# Designing a minibinder for a STAS/SEC14 domain protein

How does a small protein grip a surface that is mostly hydrocarbon? On this STAS/SEC14 domain-containing protein from Polyangium, the site combines greasy helical residues with scattered polar ones. A binder must cover the former without stranding the latter away from water.

Target sequence: METSSDGFSHVGSHLIRFEPPDIVFCRPIGRISAADVRGVLDFNATIAKQIGRGTFYLGDSSQITGYSIASSLQLFQSSPMEYLRGTAIFGANFHQRTQNSAVLRAIRLLGQPMSRLPIETFPDEASARAWIDELRRKG

Starting binder, 77 residues: SDDDEDDEDDEKYNEKLIKKALKIFKKMLKAPKEEREKLYDEILRTLKKMKGPDKLSPPSQKLVAMIVVRSDKEANN

Predicted starting complex, target first:
């Protein structure tokens, strides 16, 4: 996969990169399909294997125009999320935050193994990164 | 006792709860906006009664998630 001049790889139209030592940064652009989610998960798993430990996913939601419940549930039906230590999402607009909260409620209600994965949303990148720093210290 | 029979009983129990939640959601679609928050809370209370929801079949997990997300949207419209 060819890396663009800005240091990003691509999953479909979406931008993704490894930020050493343990962050996978993703900026989805446009609509997110179930295939796109699988590609992001595969990238994340590849990085976790390379570094020999779990990663933090840092997601910029600011350019997302849509996603399906099927895309959201891909997280349930993919392999166990043992390669993820936490997920921080920032930049979501009001409607996205409302839908993200409902999806998270569904995940937790279903009691899936990944329901124990720390997942949080934030208004900006700085607060998301500070939260990841806190999780890193704990673990 | 037989663990397979206990799992089958939980599956039937959970199926009834999911069907009840779906009925409440369909009622919500016809309800005035001011009633939708109460119906959403009832959906959540109903689904929280499930036994071992982590053991639901993939289709049932998808249906539960769809009910929660769609009903949240209707309650917060």

The binder's third helix lies against target Ile69, Leu73, Ala102, Val103, Ala106 and Leu110. Its second helix meets target Arg105 and Leu109, and the connecting loop reaches Leu110. All structures and effects here are computed by comparing modelled interfaces, and none is measured. Each round changes the current lead, initially this starting binder.

## Round 1

What does p.Pro53Leu + p.Gln61Glu + p.Ala65Leu do? It is predicted to weaken binding greatly, with no reliable pose. In the lead, binder Pro53 and Gln61 rest on target Leu110, and binder Ala65 on target Leu73. Loosening the loop or putting charge beside a leucine could be responsible.

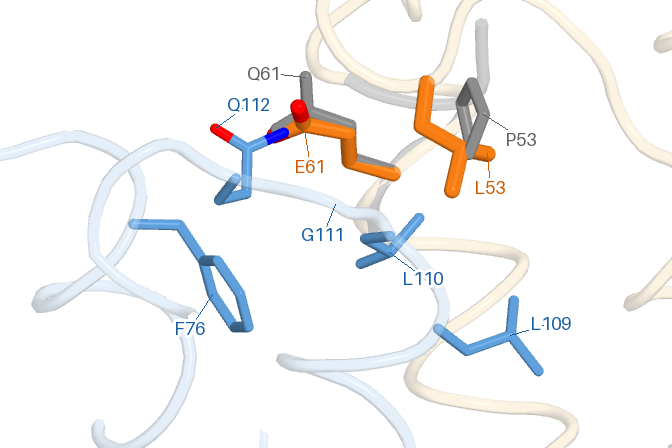
Changes p.Pro53Leu and p.Gln61Glu overlaid on the earlier pose near target Leu110, with old side chains gray, new ones orange and target residues blue. Each close-up shows one of several predicted models, with close polar atoms joined by dashes; the text goes by what most predictions agree on, which may be fewer bonds.

## Round 2

How does the loop take p.Asp54Gly + p.Leu56Tyr? Predicted binding is severely impaired, and the binder's position becomes uncertain. Binder Asp54 normally shares a backbone hydrogen bond with target Leu110, which binder Leu56 only grazes. Glycine's flexibility or tyrosine's bulk may unsettle the loop.

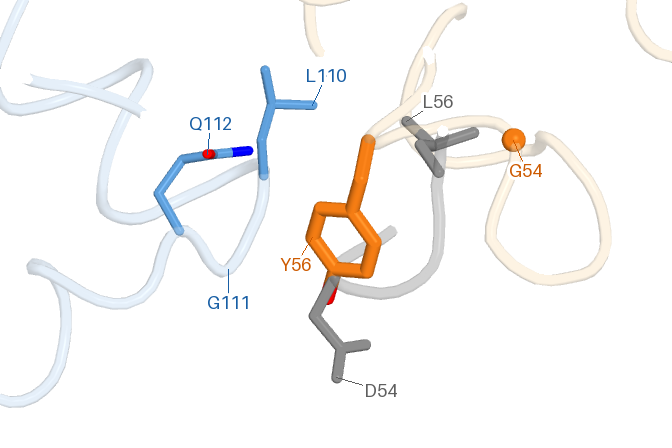
Changes p.Asp54Gly and p.Leu56Tyr near target Leu110, Gly111 and Gln112.

## Round 3

What follows from p.Lys48Met + p.Lys62His? The pair is predicted to weaken binding sharply. Binder Lys48 and Lys62 lie against target Leu109 and Leu73, respectively, and lysine's long carbon chain can cover a leucine while its charge stays in water. With no dependable pose, the cause remains open.

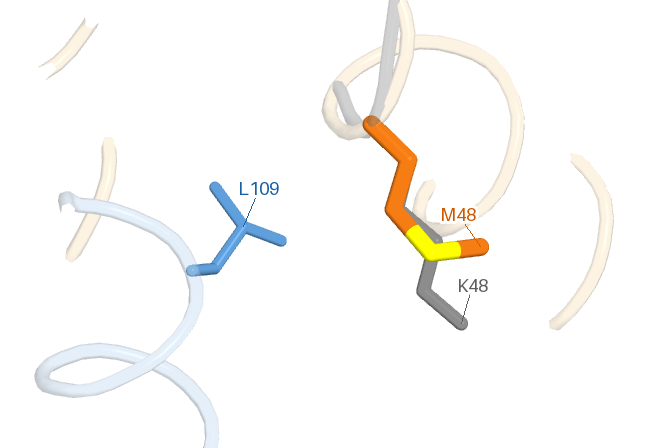
Change p.Lys48Met overlaid on the earlier pose beside target Leu109.

## Round 4

And the more hydrophobic p.Met50Leu + p.Gln61Leu + p.Met66Trp? It is predicted to impair binding heavily, leaving no credible pose. In the lead, binder Met50 skims target Leu109, Gln61 meets target Leu110, and Met66 covers target Ile69. Greasy side chains must also fit, and tryptophan may be too bulky here.

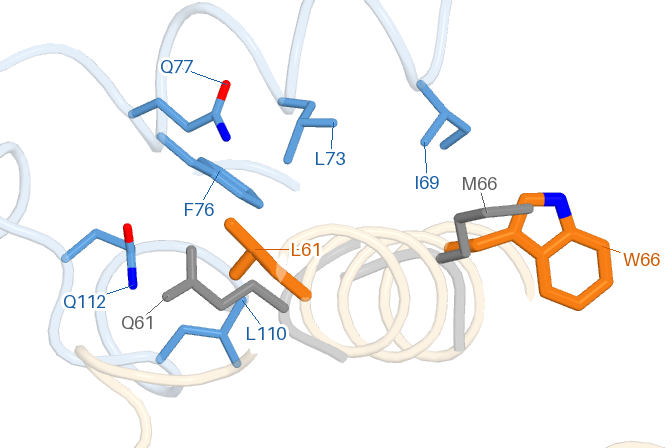
Changes p.Gln61Leu and p.Met66Trp with target Ile69, Leu73 and Leu110.

## Round 5

What comes of p.Asp54Ser + p.Gln61Lys + p.Ala65Phe? This set is predicted to strengthen binding greatly and becomes the current lead. Where alanine reached only target Leu73, binder Phe65 spreads across target Ser72, Leu73 and Phe76. Binder Lys61 still rests on target Leu110, and adds hydrogen bonds to that residue's backbone and to target Gln112. Binder Met50 and Asn76 also settle against target Leu109 and Thr98, respectively.

In exchange, binder position 54 gives up its backbone hydrogen bond, and binder Asp72 its salt bridge to target Arg105. The broad ring and the lysine's new bonds plausibly outweigh these losses, though neither is tested alone.

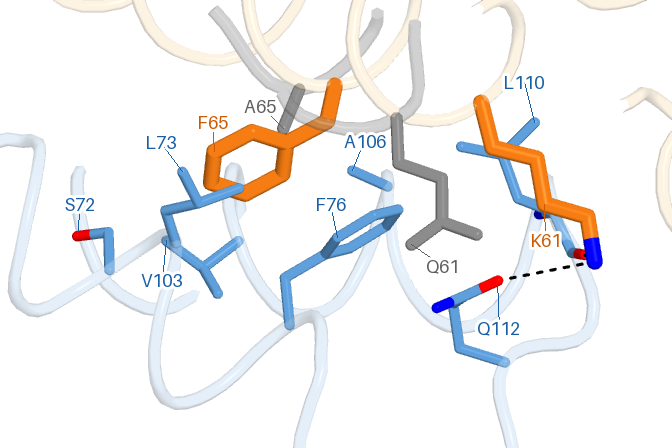
Changes p.Ala65Phe and p.Gln61Lys with target Leu73, Phe76, Leu110 and Gln112.

## Round 6

Where does p.Tyr40Thr + p.Phe65Tyr lead? It is predicted to weaken binding. Binder Thr40 loses tyrosine's hydrogen bond to target Arg105. Binder Tyr65 keeps the ring's contacts, reaches target Ala106, and hydrogen-bonds to target Ser72 and the backbone of Ser72 and Leu73. Those bonds may not repay the cost of taking a hydroxyl out of water.

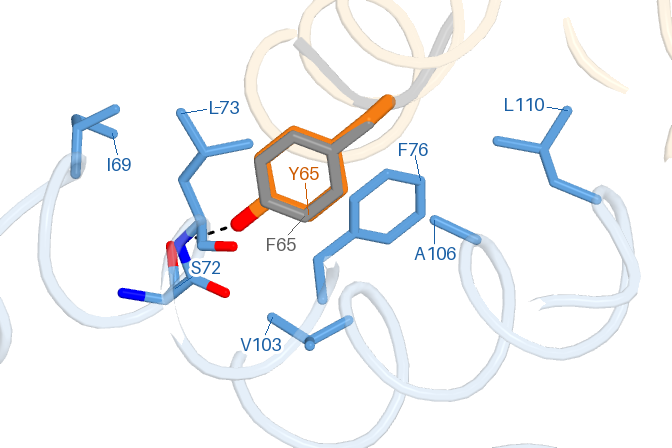
Change p.Phe65Tyr among target Ser72, Leu73, Phe76 and Ala106.

## Round 7

How does p.Leu47Tyr + p.Phe65His + p.Met66Ser fare? A large weakening of binding is predicted, without a settled pose. Binder Leu47 only brushes target Leu109 in the lead, but Phe65 and Met66 cover target Leu73, Phe76 and Ile69. Smaller, polar replacements probably shield that patch poorly.

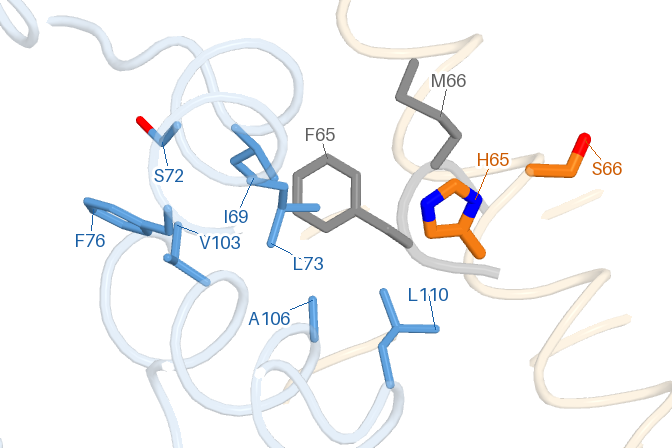
Changes p.Phe65His and p.Met66Ser near target Ile69, Leu73 and Phe76.

## Round 8

What about p.Tyr40Phe + p.Phe65Leu + p.Arg70Thr? Together they are predicted to impair binding substantially. Binder Leu65 retains target Leu73 and Phe76 but loses Ser72, while binder positions 40 and 70 let go of target Arg105 and Ile69. Binder Lys61 gains contact with target Phe76, yet leucine may fill this space less well than a ring.

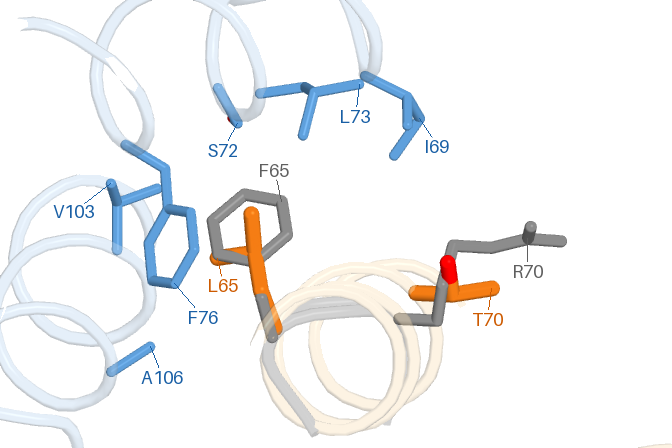
Changes p.Phe65Leu and p.Arg70Thr near target Ile69, Ser72, Leu73 and Phe76.

## Round 9

What happens with p.Leu44His + p.Lys61His + p.Lys62Met? Binding is predicted to weaken markedly, and no trustworthy pose emerges. The lead's Leu44 and Lys62 rest on target Arg105 and Leu73. At binder position 61, histidine may lack the reach for lysine's bonds to target Leu110 and Gln112.

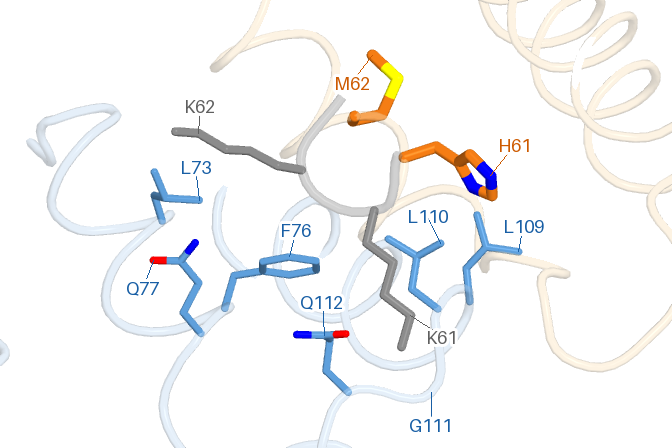
Changes p.Lys61His and p.Lys62Met overlaid on the earlier pose near target Leu73, Leu110 and Gln112.

## Round 10

What is the effect of p.Pro53Phe + p.Phe65Tyr? It is predicted to impair binding severely, with no convincing placement. Binder Pro53 only skims target Leu109 and Leu110, but may hold the loop's shape. Since Tyr65 had a defined pose in round 6, the loop change is a reasonable suspect.

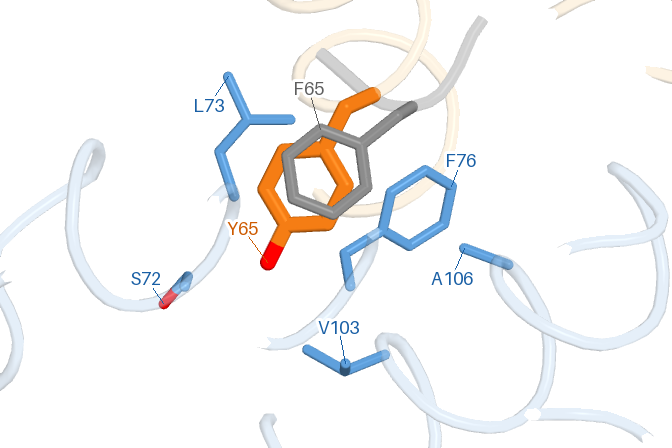
Change p.Phe65Tyr beside target Ser72, Leu73 and Phe76.

## Round 11

How does p.Asp9Glu + p.Tyr40His + p.Val68Ile compare? It is predicted to improve binding and becomes the current lead. Binder Ile68 sits on target Ala106 as valine did, and its extra carbon may fill the space above that small residue. Binder position 9 stays off the interface, His40 drops the hydrogen bond to target Arg105, and Met50 slips off target Leu109. The contacts do not clearly explain the gain, but that hydrogen bond appears dispensable.

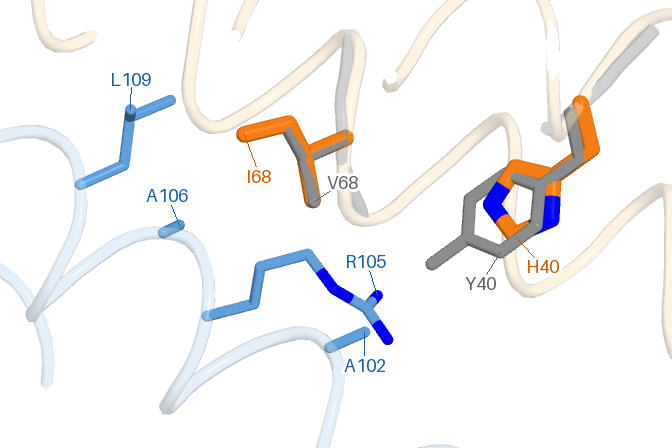
Changes p.Val68Ile and p.Tyr40His near target Arg105 and Ala106.

## Round 12

What do two tyrosines, p.Lys61Tyr + p.Phe65Tyr, bring? They are predicted to weaken binding greatly, and the pose is unresolved. A rigid ring at binder position 61 probably cannot copy lysine's bonds to target Leu110 and Gln112, while Tyr65 again brings a hydroxyl to the greasy patch.

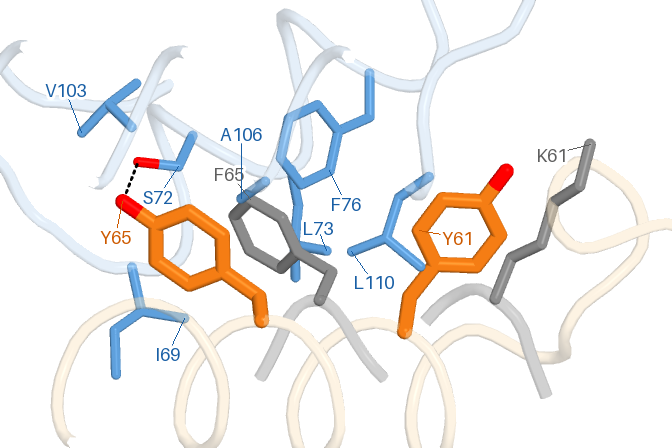
Changes p.Lys61Tyr and p.Phe65Tyr near target Leu73, Phe76 and Leu110.

## Round 13

And p.Leu44Ile + p.Phe65Asn? The pair is predicted to impair binding strongly, yielding no firm pose. Isoleucine reshapes the binder side chain that lies on target Arg105. The likelier problem is asparagine, a small amide replacing the ring that covers target Leu73 and Phe76.

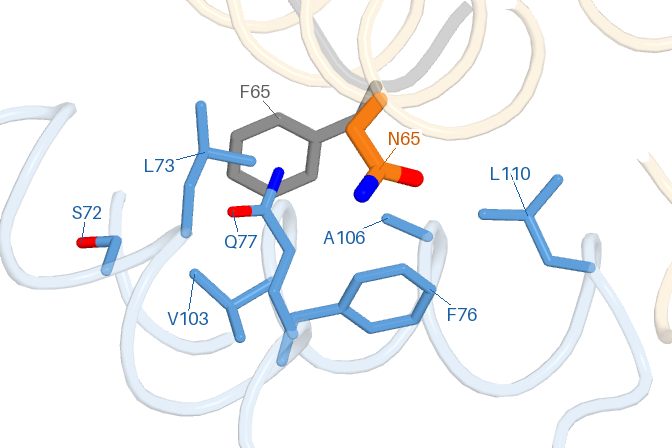
Change p.Phe65Asn near target Ser72, Leu73 and Phe76.

## Round 14

What results from p.Leu47Lys + p.Lys62Ala + p.Val69Glu? Binding is predicted to weaken greatly, and the binder adopts a different pose. Its Lys47 leaves target Leu109, and its Ala62 meets target Ser72 and Phe76 as well as Leu73. Binder Glu69 abandons valine's place on target Val103 and merely grazes Gln77, perhaps because burying a charge is costly.

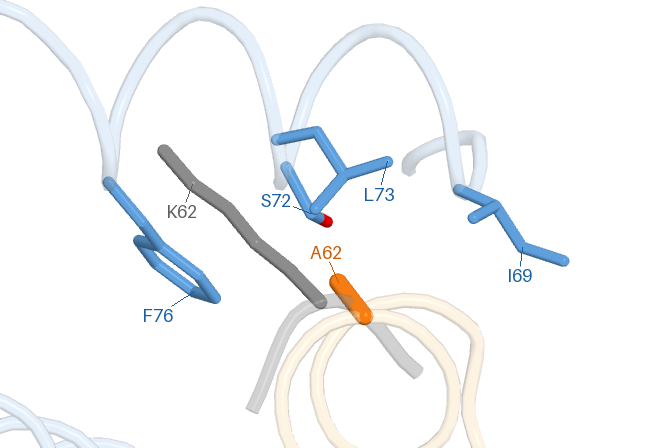
Change p.Lys62Ala with the old binder overlaid on the new pose, near target Ser72, Leu73 and Phe76.

## Round 15

How does p.Phe65Tyr + p.Ile68Val + p.Val69Phe turn out? It is predicted to impair binding considerably. Binder Tyr65 hydrogen-bonds to target Ser72, Val68 touches target Arg105 and Ala106, and Phe69 spans target Ile69 and Val103. Binder Asp72 regains its salt bridge, but Lys61 loses its bond to the target Leu110 backbone. The larger rings may nudge the helix out of its preferred seat.

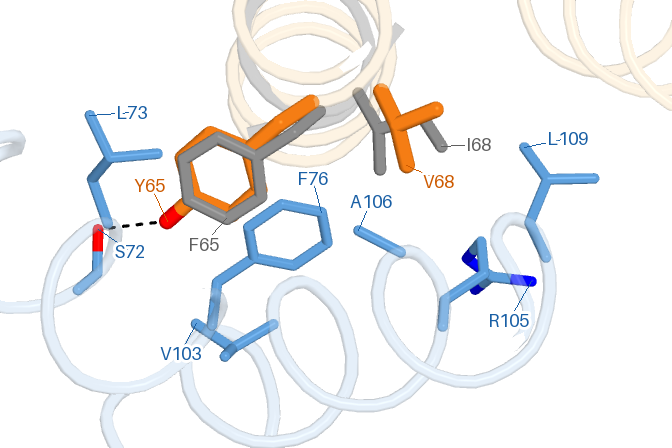
Changes p.Phe65Tyr and p.Ile68Val near target Ser72, Phe76, Arg105 and Ala106.

## Round 16

What of p.Phe65Ser + p.Ile68Leu? The prediction is that binding weakens drastically, with no clear pose. Binder Ser65 is probably too small to cover target Leu73 and Phe76, which obscures how well Leu68 suits target Ala106.

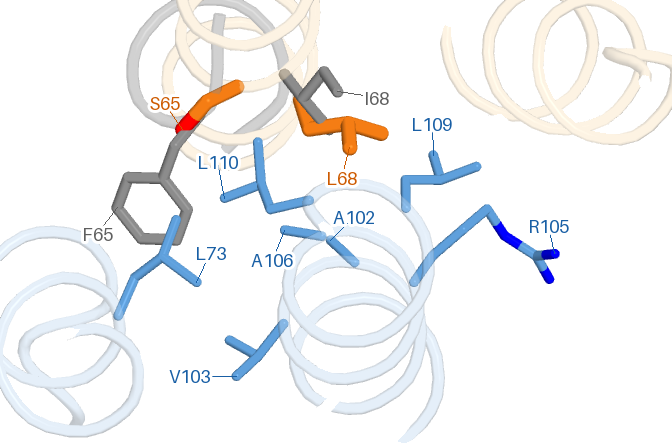
Changes p.Phe65Ser and p.Ile68Leu near target Leu73 and Ala106.

## Round 17

What does p.Asp72Ser + p.Glu74Val do? It is predicted to strengthen binding and becomes the current lead. Binder Asp72 rested on target Ala102, whereas its serine replacement lightly touches target Thr98 and Ala102. Binder position 74 has no lasting contact before or after. The contacts leave the gain unexplained, though shedding an unpaired charge beside a nonpolar residue could help.

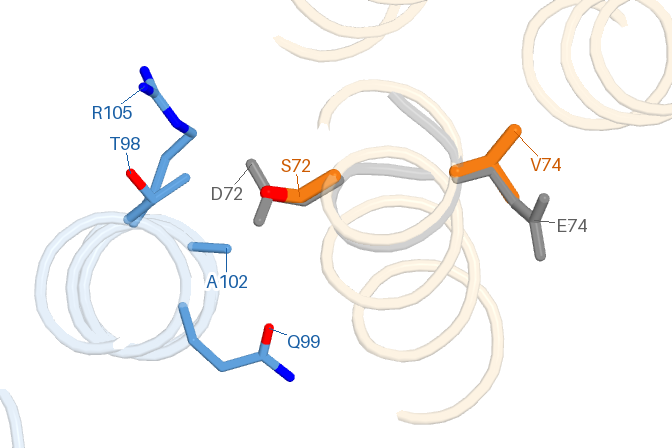
Changes p.Asp72Ser and p.Glu74Val near target Thr98, Ala102 and Arg105.

## What this target wants

The best design carries the changes from rounds 5, 11 and 17. It has a confidently modelled interface and is predicted to bind far more strongly than the start.

Final binder: SDDDEDDEEDEKYNEKLIKKALKIFKKMLKAPKEEREKLHDEILRTLKKMKGPSKLSPPSKKLVFMIIVRSSKVANN

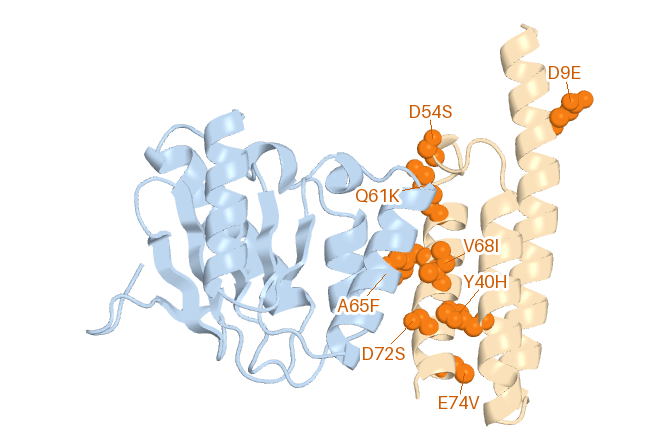
The final complex, with the target pale blue, the binder pale orange and side chains that differ from the start as orange spheres.

The predictions favor a largely nonpolar face on the binder's third helix. Position 65 does best with phenylalanine across target Ser72, Leu73 and Phe76. Position 61 suits lysine, whose chain lies on target Phe76 and Leu110 while its tip bonds to the Leu110 backbone and Gln112. Binder Ile68 and Val69 supply compact, branched side chains for target Ala102, Ala106, Ile69 and Val103. Binder Lys62, Val64 and Met66 add hydrocarbon against target Leu73, Leu110 and Ile69, respectively.

At the edges, binder Leu44 rests on target Arg105, Met50 and Pro53 on target Leu109, and Lys73 and Asn76 on target Gln99 and Thr98. Small, neutral serine suits binder position 72, and polar bonds to target Arg105 appear optional.

Because changes always come in groups, the cautions are inferences. The predictions disfavor polar or smaller replacements for binder Phe65, even tyrosine, as well as replacing Lys61 or Pro53 and putting charge or bulk at binder position 69.